# Fitting a nanobody to a zinc ribbon protein, swap by swap

The surface this nanobody covers is mostly helical, with exposed hydrophobic side chains flanked by acidic and polar ones and a little strand alongside. It belongs to a putative zinc ribbon domain-containing protein from Bacteroidota. Every structure and outcome here is computed, and none comes from a binding measurement.

Target sequence: MKPSINICQSCGMPMHHLIDFGTNKDSTVNTDYCRFCFVKGKFVDHGITLDQKIEQNIAFEEKRGMRREDATILAHSTLPNLRRWKGLKPVE

Starting nanobody: EVQLVESGGGLVQPGGSLTLSCAASGFTVPIFYMAWYRQAPGKKRELVAGVNGTGYPIYMDSVKGRFTISRDNAKNSVYLQMNSLRAEDTAVYYCAAIIITGRTIAGRYWGQGTLVTVSS

Residues are numbered sequentially along each chain, without an antibody numbering scheme. The nanobody's CDR1 loop meets the target's Ile73 and His76, CDR2 reaches toward the target's Pro80 and Asn81, and CDR3 lies over target residues from Glu69 to Leu74. Each mutant is built on the best design so far, called the template, and compared with it.

## Ile58 to Phe

Ile58, in CDR2, rests against the target's His76. Swapping it for Phe is predicted to be helpful, and this mutant becomes the template.

The ring keeps His76 and also reaches the target's Thr72, while the binder's Tyr33 and Tyr56 lose their hydrogen bonds to His76. A hydrophobic side chain that branches farther from the backbone than Ile may sit more comfortably on this helix.

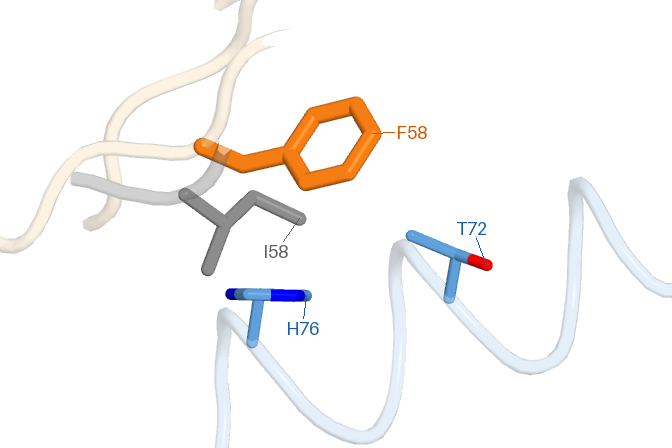
Ile58 to Phe beside the target's Thr72 and His76, with the old side chain gray, the new one orange and target residues blue. Here and below, any dashes link polar atoms that lie close in one sampled model; the description keeps to bonds found in a majority of the models.

## Tyr56 to Trp

Tyr56 in CDR2 lies against the target's Leu50, Ile54 and Pro80 and hydrogen bonds to Asp51. Trp comes out level in the prediction, so Tyr stays.

The larger ring gives up Ile54 and Asp51 but picks up the target's Leu88, Lys89 and Pro90. The gains and losses probably cancel.

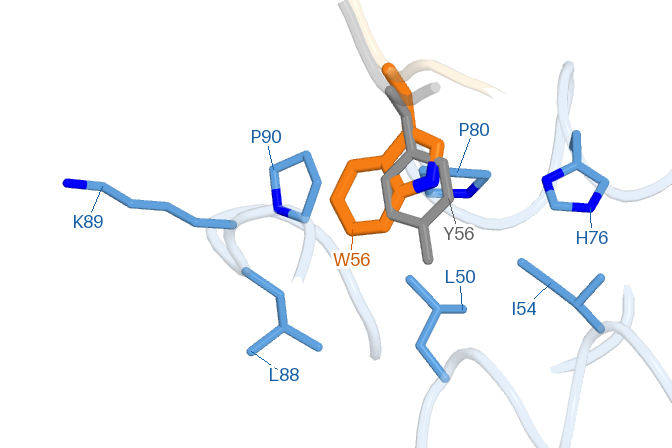
Tyr56 to Trp among the target's Leu50, Ile54, Pro80, Leu88, Lys89 and Pro90.

## Phe58 to Ser and Arg108 to Thr

Phe58 covers the target's Thr72 and His76. Arg108, in CDR3, forms salt bridges with the target's Glu69 and Asp70, close to the like-charged Arg67. The double mutant comes out far behind in the prediction.

It cannot be placed reliably on the target. Losing both a hydrophobic contact and a charge pairing is a plausible cause, though the two effects cannot be separated.

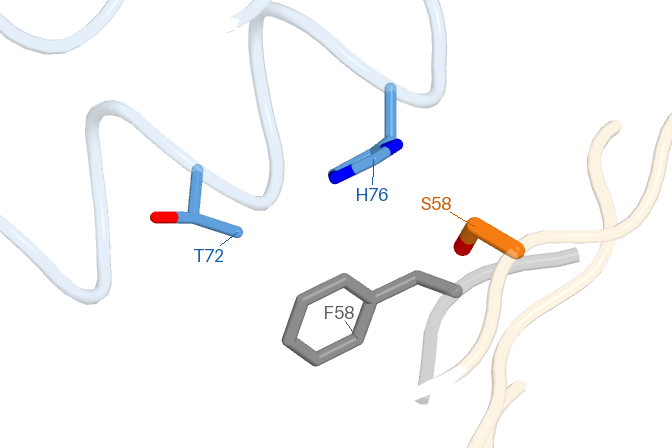
Phe58 to Ser next to the target's Thr72 and His76.

## Ile100 to Trp

In CDR3, Ile100 touches the target's Leu74. Trp here is predicted to be very harmful.

No dependable arrangement of the complex emerges. This swap alone is responsible, perhaps because the double ring is too bulky for the space against the helix.

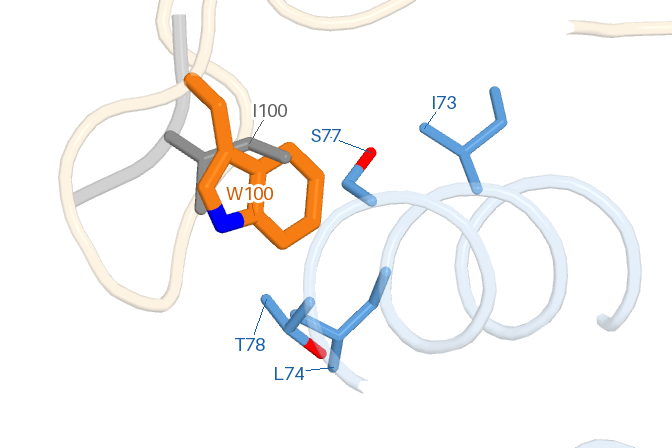
Ile100 to Trp with the target's Ile73, Leu74, Ser77 and Thr78.

## Pro57 to Lys and Phe58 to Tyr

Pro57 only grazes the target's His76, while neighbouring Phe58 sits on both Thr72 and His76. Together, Lys and Tyr come out behind in the prediction.

Lys57 merely brushes the target's Glu92, and Tyr58 keeps only His76. The cost could lie in losing proline's rigidity, in adding a hydroxyl to the ring, or in both.

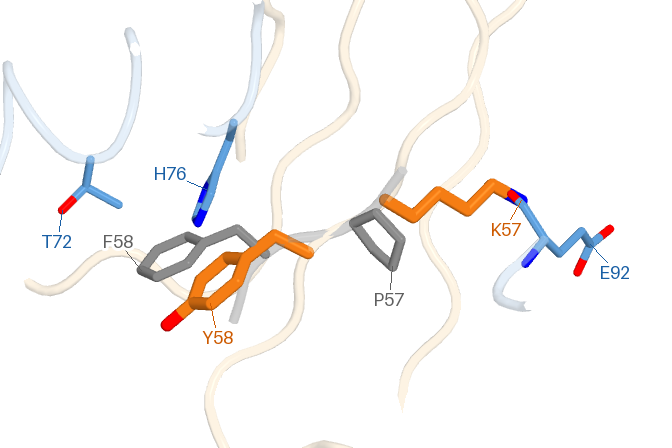
Pro57 to Lys and Phe58 to Tyr, with the target's Thr72, His76 and Glu92.

## Phe58 to Leu

Leu replaces the ring that spans the target's Thr72 and His76. The swap is predicted to be harmless but no improvement, and the template keeps Phe.

Leu58 contacts only His76, and the binder's Tyr33 and Tyr56 regain their hydrogen bonds to that residue. Neither an aromatic ring nor the Thr72 contact seems essential here.

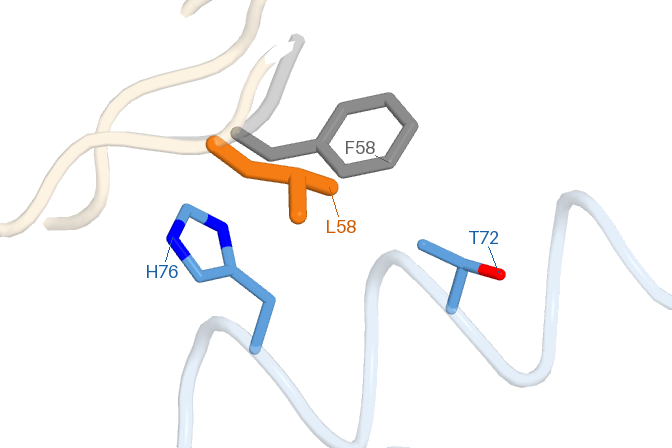
Phe58 to Leu beside the target's Thr72 and His76.

## Tyr33 to Met and Gly53 to Asn

Tyr33 in CDR1 lies across the target's Ile73, His76 and Ser77, whereas Gly53 in CDR2 has no lasting contact. This pair comes out ahead in the prediction, and both swaps enter the template.

Met33 covers the same residues as Tyr, and Asn53 adds a hydrogen bond to the target's Asn81. That bond is an appealing explanation, but flexible Met might also fit better, so neither swap can take the credit alone.

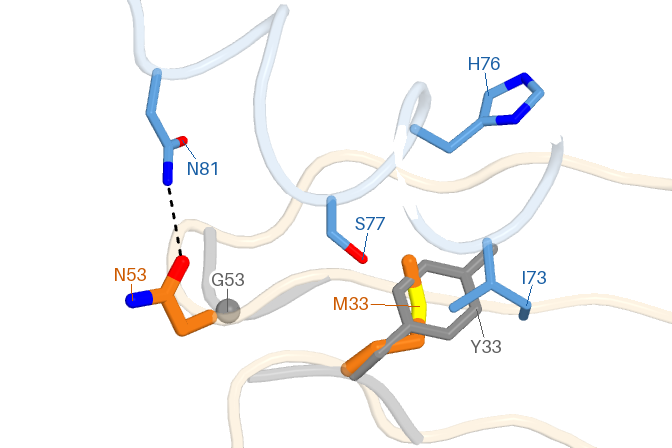
Tyr33 to Met and Gly53 to Asn, with the target's Ile73, His76, Ser77 and Asn81.

## Ile105 to Ser

Ile105 in CDR3 leans on the target's Asp70 and Ile73. With Ser in its place, the nanobody falls far behind in the prediction.

The modelled complex becomes too uncertain to read contacts from. Small, polar Ser probably cannot replace the hydrophobic bulk that Ile brings to the helix.

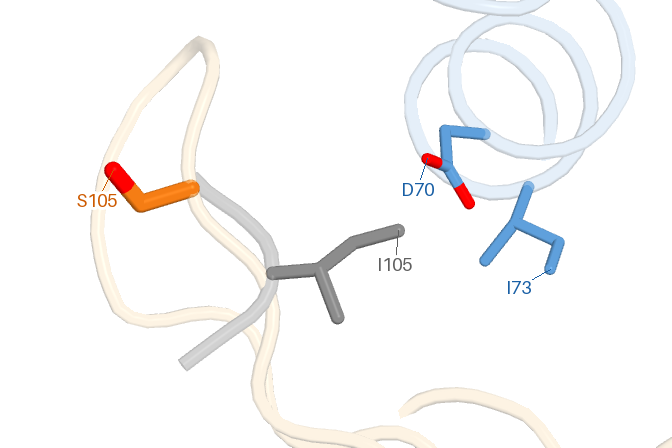
Ile105 to Ser near the target's Asp70 and Ile73.

## Ile100 to Phe

Ile100, whose partner is the target's Leu74, now becomes Phe. The change is predicted to be harmless, and the template stays as it is.

Phe100 spreads over the target's Ile73, Leu74 and Ser77. The binder's Arg103 gains contacts with the target's Gly12 and Leu74, but Ile105 loses its hold on Ile73. A single ring apparently fits where Trp does not, though it may partly just take over a neighbour's job.

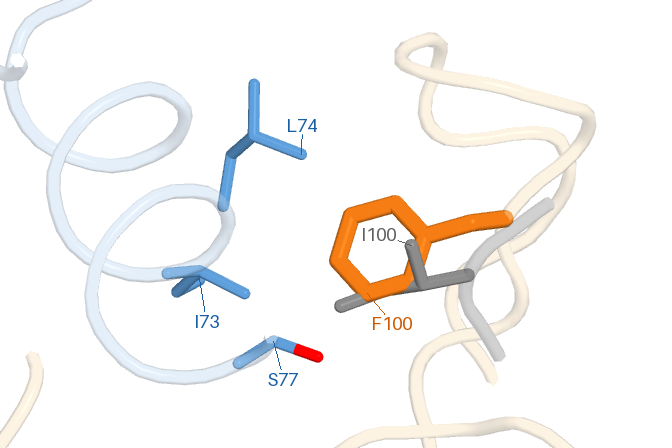
Phe in place of Ile100, with the target's Ile73, Leu74 and Ser77.

## Tyr56 to Asp and Phe58 to Ser

In this template, Tyr56 touches the target's Leu50, Ile54, Pro80 and Pro90 and hydrogen bonds to Asp51. Phe58 covers the target's Thr72 and His76. Replacing both rings is predicted to be severely harmful.

The mutant finds no convincing position on the target. CDR2 has shed much of its hydrophobic surface, and the new Asp may also be repelled by the target's Asp51.

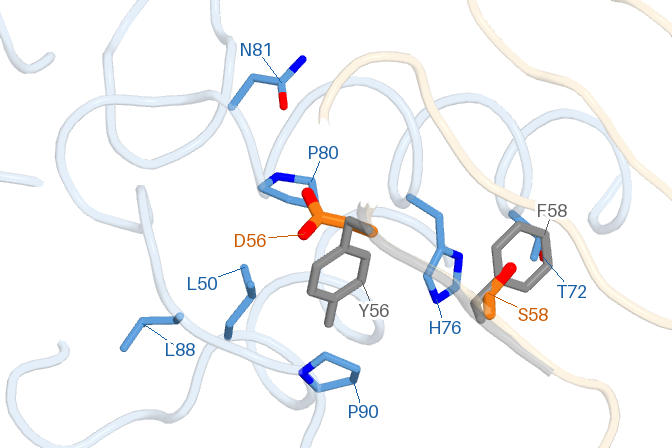
Tyr56 to Asp and Phe58 to Ser, laid onto the template's pose near the target's Leu50, Thr72, His76 and Pro80.

## Asn53 to Glu and Pro57 to Met

Asn53 hydrogen bonds to the target's Asn81, and Pro57 now rests on the target's Pro90. In the prediction, this mutant comes out a long way behind.

Glu53 hardly reaches Asn81, and Met57 has no consistent partner. The binder's Asn52 and Thr54 also lose contacts with Asn81, suggesting that one or both swaps unsettle the loop around it.

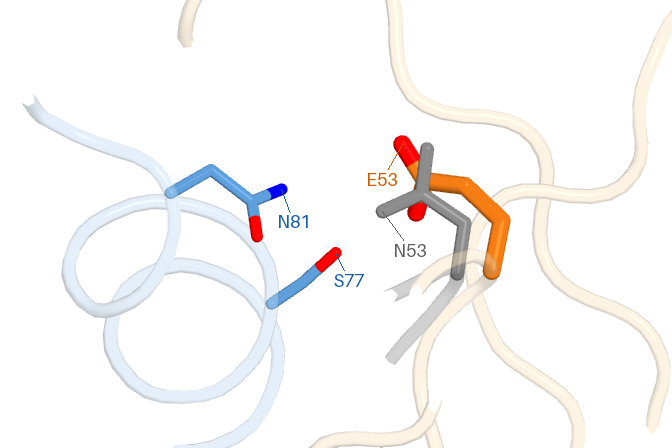
Asn53 to Glu beside the target's Ser77 and Asn81.

## Met33 to Trp and Ile105 to His

Met33 lies over the target's Ile73, His76 and Ser77, and Ile105 meets the target's Asp70 and Ile73. The combination is predicted to be very harmful.

There is no trustworthy pose to inspect. Trp may crowd the helix, or polar His may be a poor substitute beside Ile73.

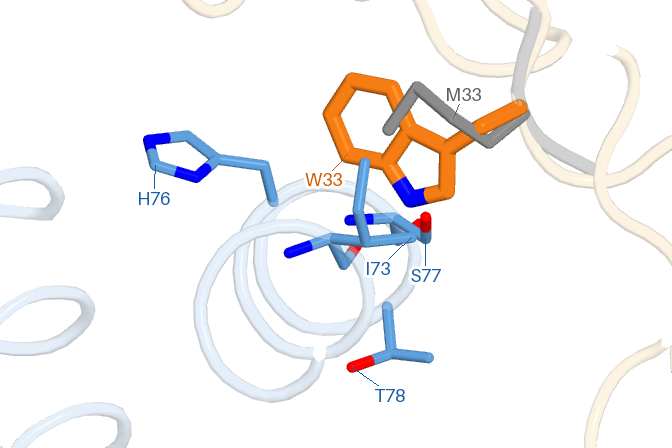
Met33 to Trp, laid onto the template's pose with the target's Ile73, His76, Ser77 and Thr78.

## Phe32 to Ser and Arg103 to Ser

Phe32 in CDR1 has no regular contact with the target. Arg103 in CDR3 touches the target's Pro14 and forms a salt bridge with Glu61, but also sits near the target's positive Arg64. The two serines come out ahead in the prediction and are carried forward.

Ser32 just brushes the target's Ser77, and Ser103 skims the target's Gly12, Pro14 and Leu74. Such light contacts do not explain the gain. Relief of charge repulsion or removal of an unused hydrophobic ring might contribute.

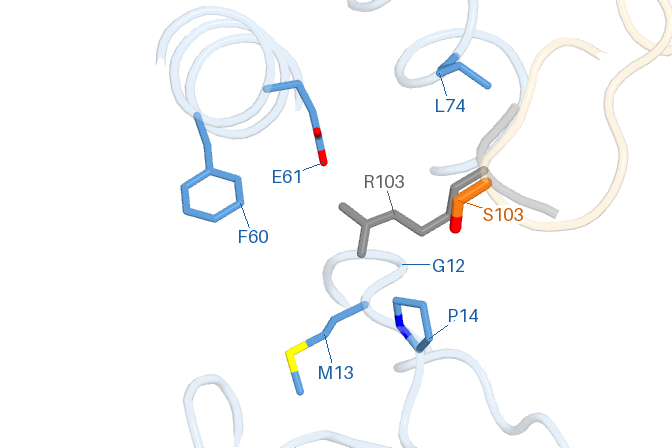
Arg103 to Ser among the target's Gly12, Pro14, Glu61 and Leu74.

## Asn52 to Gly and Ile98 to Asn

Asn52 in CDR2 hydrogen bonds to the target's Asn81 and to the backbone of His76 and Ser77. Ile98 in CDR3 touches the target's Ile73. Swapping both is predicted to be harmful.

Asn98 still reaches Ile73, but Gly52 holds on to nothing. Despite a few new contacts elsewhere, the binder's Thr54 and Tyr37 lose hydrogen bonds to the target's Asn81 and Glu69, respectively. The missing Asn52 network is a likely cause, although added polarity at position 98 could also matter.

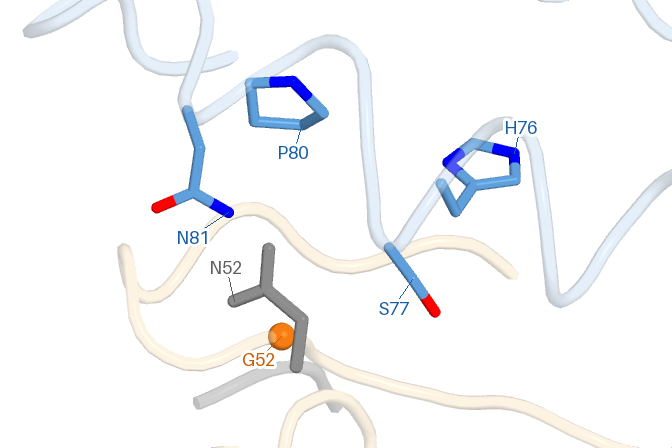
Asn52 to Gly with the target's His76, Ser77, Pro80 and Asn81.

## Ser103 to Met

Ser103 makes only glancing contact with the target's Gly12, Pro14 and Leu74. Met comes out even in the prediction, so Ser remains.

The longer side chain settles against Gly12 and Leu74, while the binder's Arg108 loses its salt bridge to the target's Glu69. Extra packing at this edge seems to bring little net benefit.

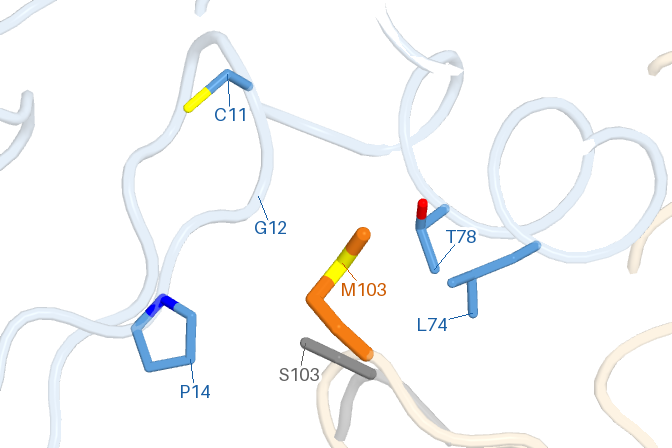
Ser103 to Met near the target's Gly12, Pro14 and Leu74.

## Met33 to Leu and Phe58 to Asn

Both old residues touch the target's His76, with Met33 also on the target's Ile73 and Ser77, and Phe58 on its Thr72. The prediction puts this mutant far behind.

Leu33 loses His76, and Asn58 loses Thr72. The binder's Leu47 also parts from the target's Glu69 and Ile73, and Asn52 drops its bond to the His76 backbone. Polar Asn at a hydrophobic position is a reasonable suspect, but Leu33 may share the blame.

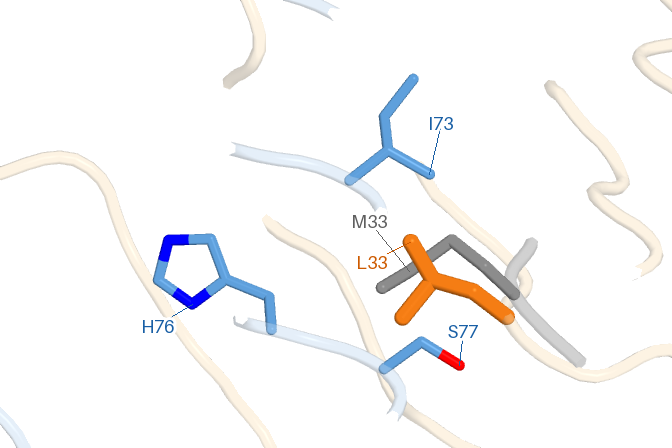
Met33 to Leu against the target's Ile73, His76 and Ser77.

## Ser32 to Phe and Asn52 to Gly

Ser32 lightly touches the target's Ser77, while Asn52 bonds to the target's His76, Ser77 and Asn81. Restoring Phe32 alongside Gly52 is predicted to be strongly harmful.

Phe32 makes no more contact than Ser, and Gly52 again leaves its partners unattended. The binder's Thr54 and Tyr37 lose the same hydrogen bonds as in the other Gly52 mutant. This repeated pattern suggests that Asn52 organizes the interface, though neither mutant isolates it.

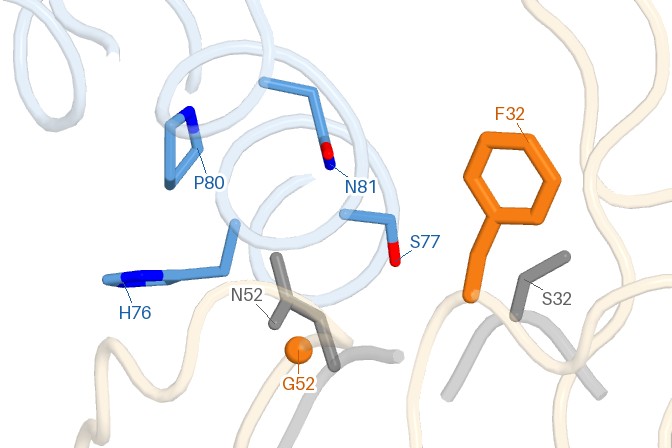
Ser32 to Phe and Asn52 to Gly, with the target's His76, Ser77, Pro80 and Asn81.

## Met33 to Asn

Met33, spanning the target's Ile73, His76 and Ser77, gives way to the shorter, polar Asn. This swap is predicted to be harmless, with no gain, and Met stays.

Asn33 keeps Ile73 and hydrogen bonds to Ser77. In the nanobody's framework, the Leu47 backbone gains a bond to the target's Glu69 as Tyr37 loses one. New polar contacts may offset the reduced packing.

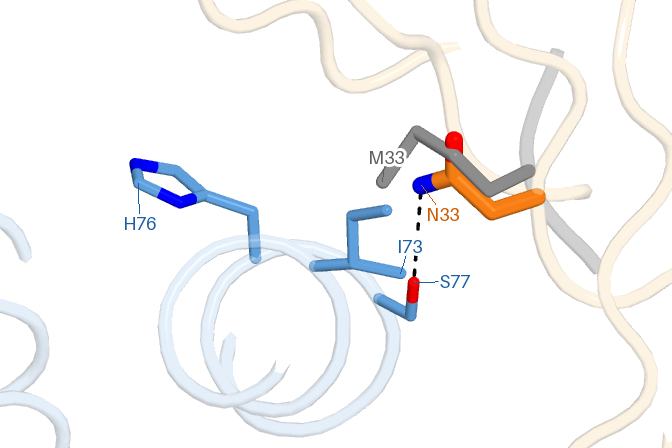
Met33 to Asn beside the target's Ile73, His76 and Ser77.

## Met33 to Glu and Ile98 to Glu

Met33 and Ile98 both press on the target's Ile73, and Met33 extends to its His76 and Ser77. With Glu at both positions, the nanobody comes out far behind in the prediction.

No reliable complex is modelled. Burying negative charges against a hydrophobic side chain is probably costly, especially near the target's acidic Glu69 and Asp70.

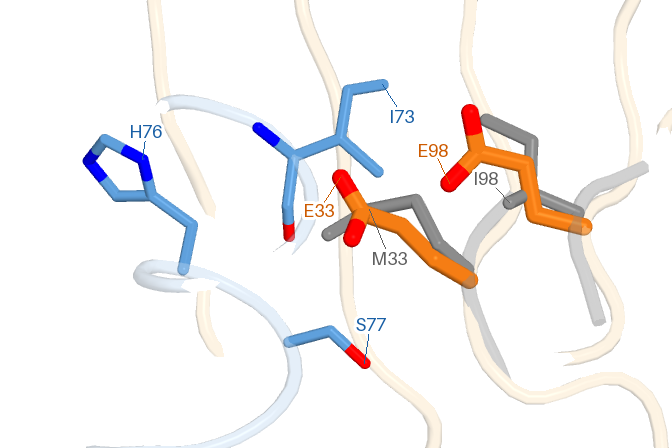
Met33 to Glu and Ile98 to Glu, laid onto the template's pose with the target's Ile73, His76 and Ser77.

## The resulting nanobody

The best design of the series carries Phe32 to Ser, Tyr33 to Met, Gly53 to Asn, Ile58 to Phe and Arg103 to Ser. It comes out far ahead of the start in the prediction, with a confidently modelled interface.

Final sequence: EVQLVESGGGLVQPGGSLTLSCAASGFTVPISMMAWYRQAPGKKRELVAGVNNTGYPFYMDSVKGRFTISRDNAKNSVYLQMNSLRAEDTAVYYCAAIIITGSTIAGRYWGQGTLVTVSS

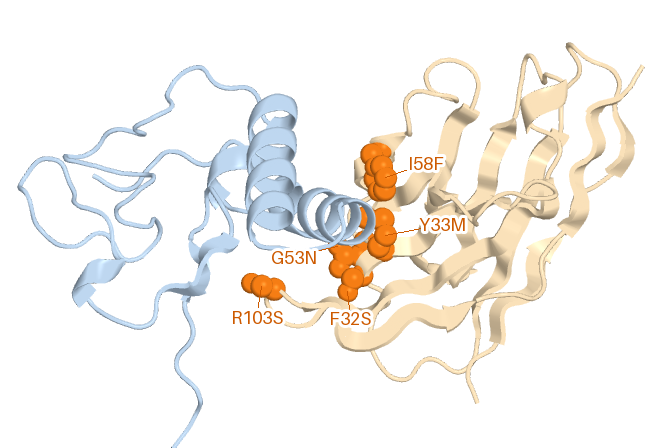
The whole final complex, with the target pale blue, the nanobody pale orange and side chains that differ from the start as orange spheres.

## What this target wants from a binder

The predictions favor hydrophobic cover for the target's Ile73 and Leu74, supplied by the binder's Ile98, Ile100 and Ile105. Position 100 also accepts Phe, and nearby position 33 does equally well with Met or Asn. Against the target's His76, binder position 58 prefers Phe or Leu, while position 56 is served by a large ring, Tyr or Trp, beside the target's Leu50 and Pro80.

Around that core, the favored designs offer matched polar partners. The binder's Asn52, Asn53 and Thr54 hydrogen bond to the target's Asn81, with Asn52 also gripping the helix backbone. The binder's Tyr37 and Arg108 meet the acidic patch at the target's Glu69 and Asp70. Binder positions 32 and 103 can stay small.

The clearest things to avoid are Trp at position 100 and Ser at position 105, each predicted to be very harmful alone. Less directly, the paired swaps argue against Gly at 52, small polar residues at 58, and acidic side chains facing the target's hydrophobic patches.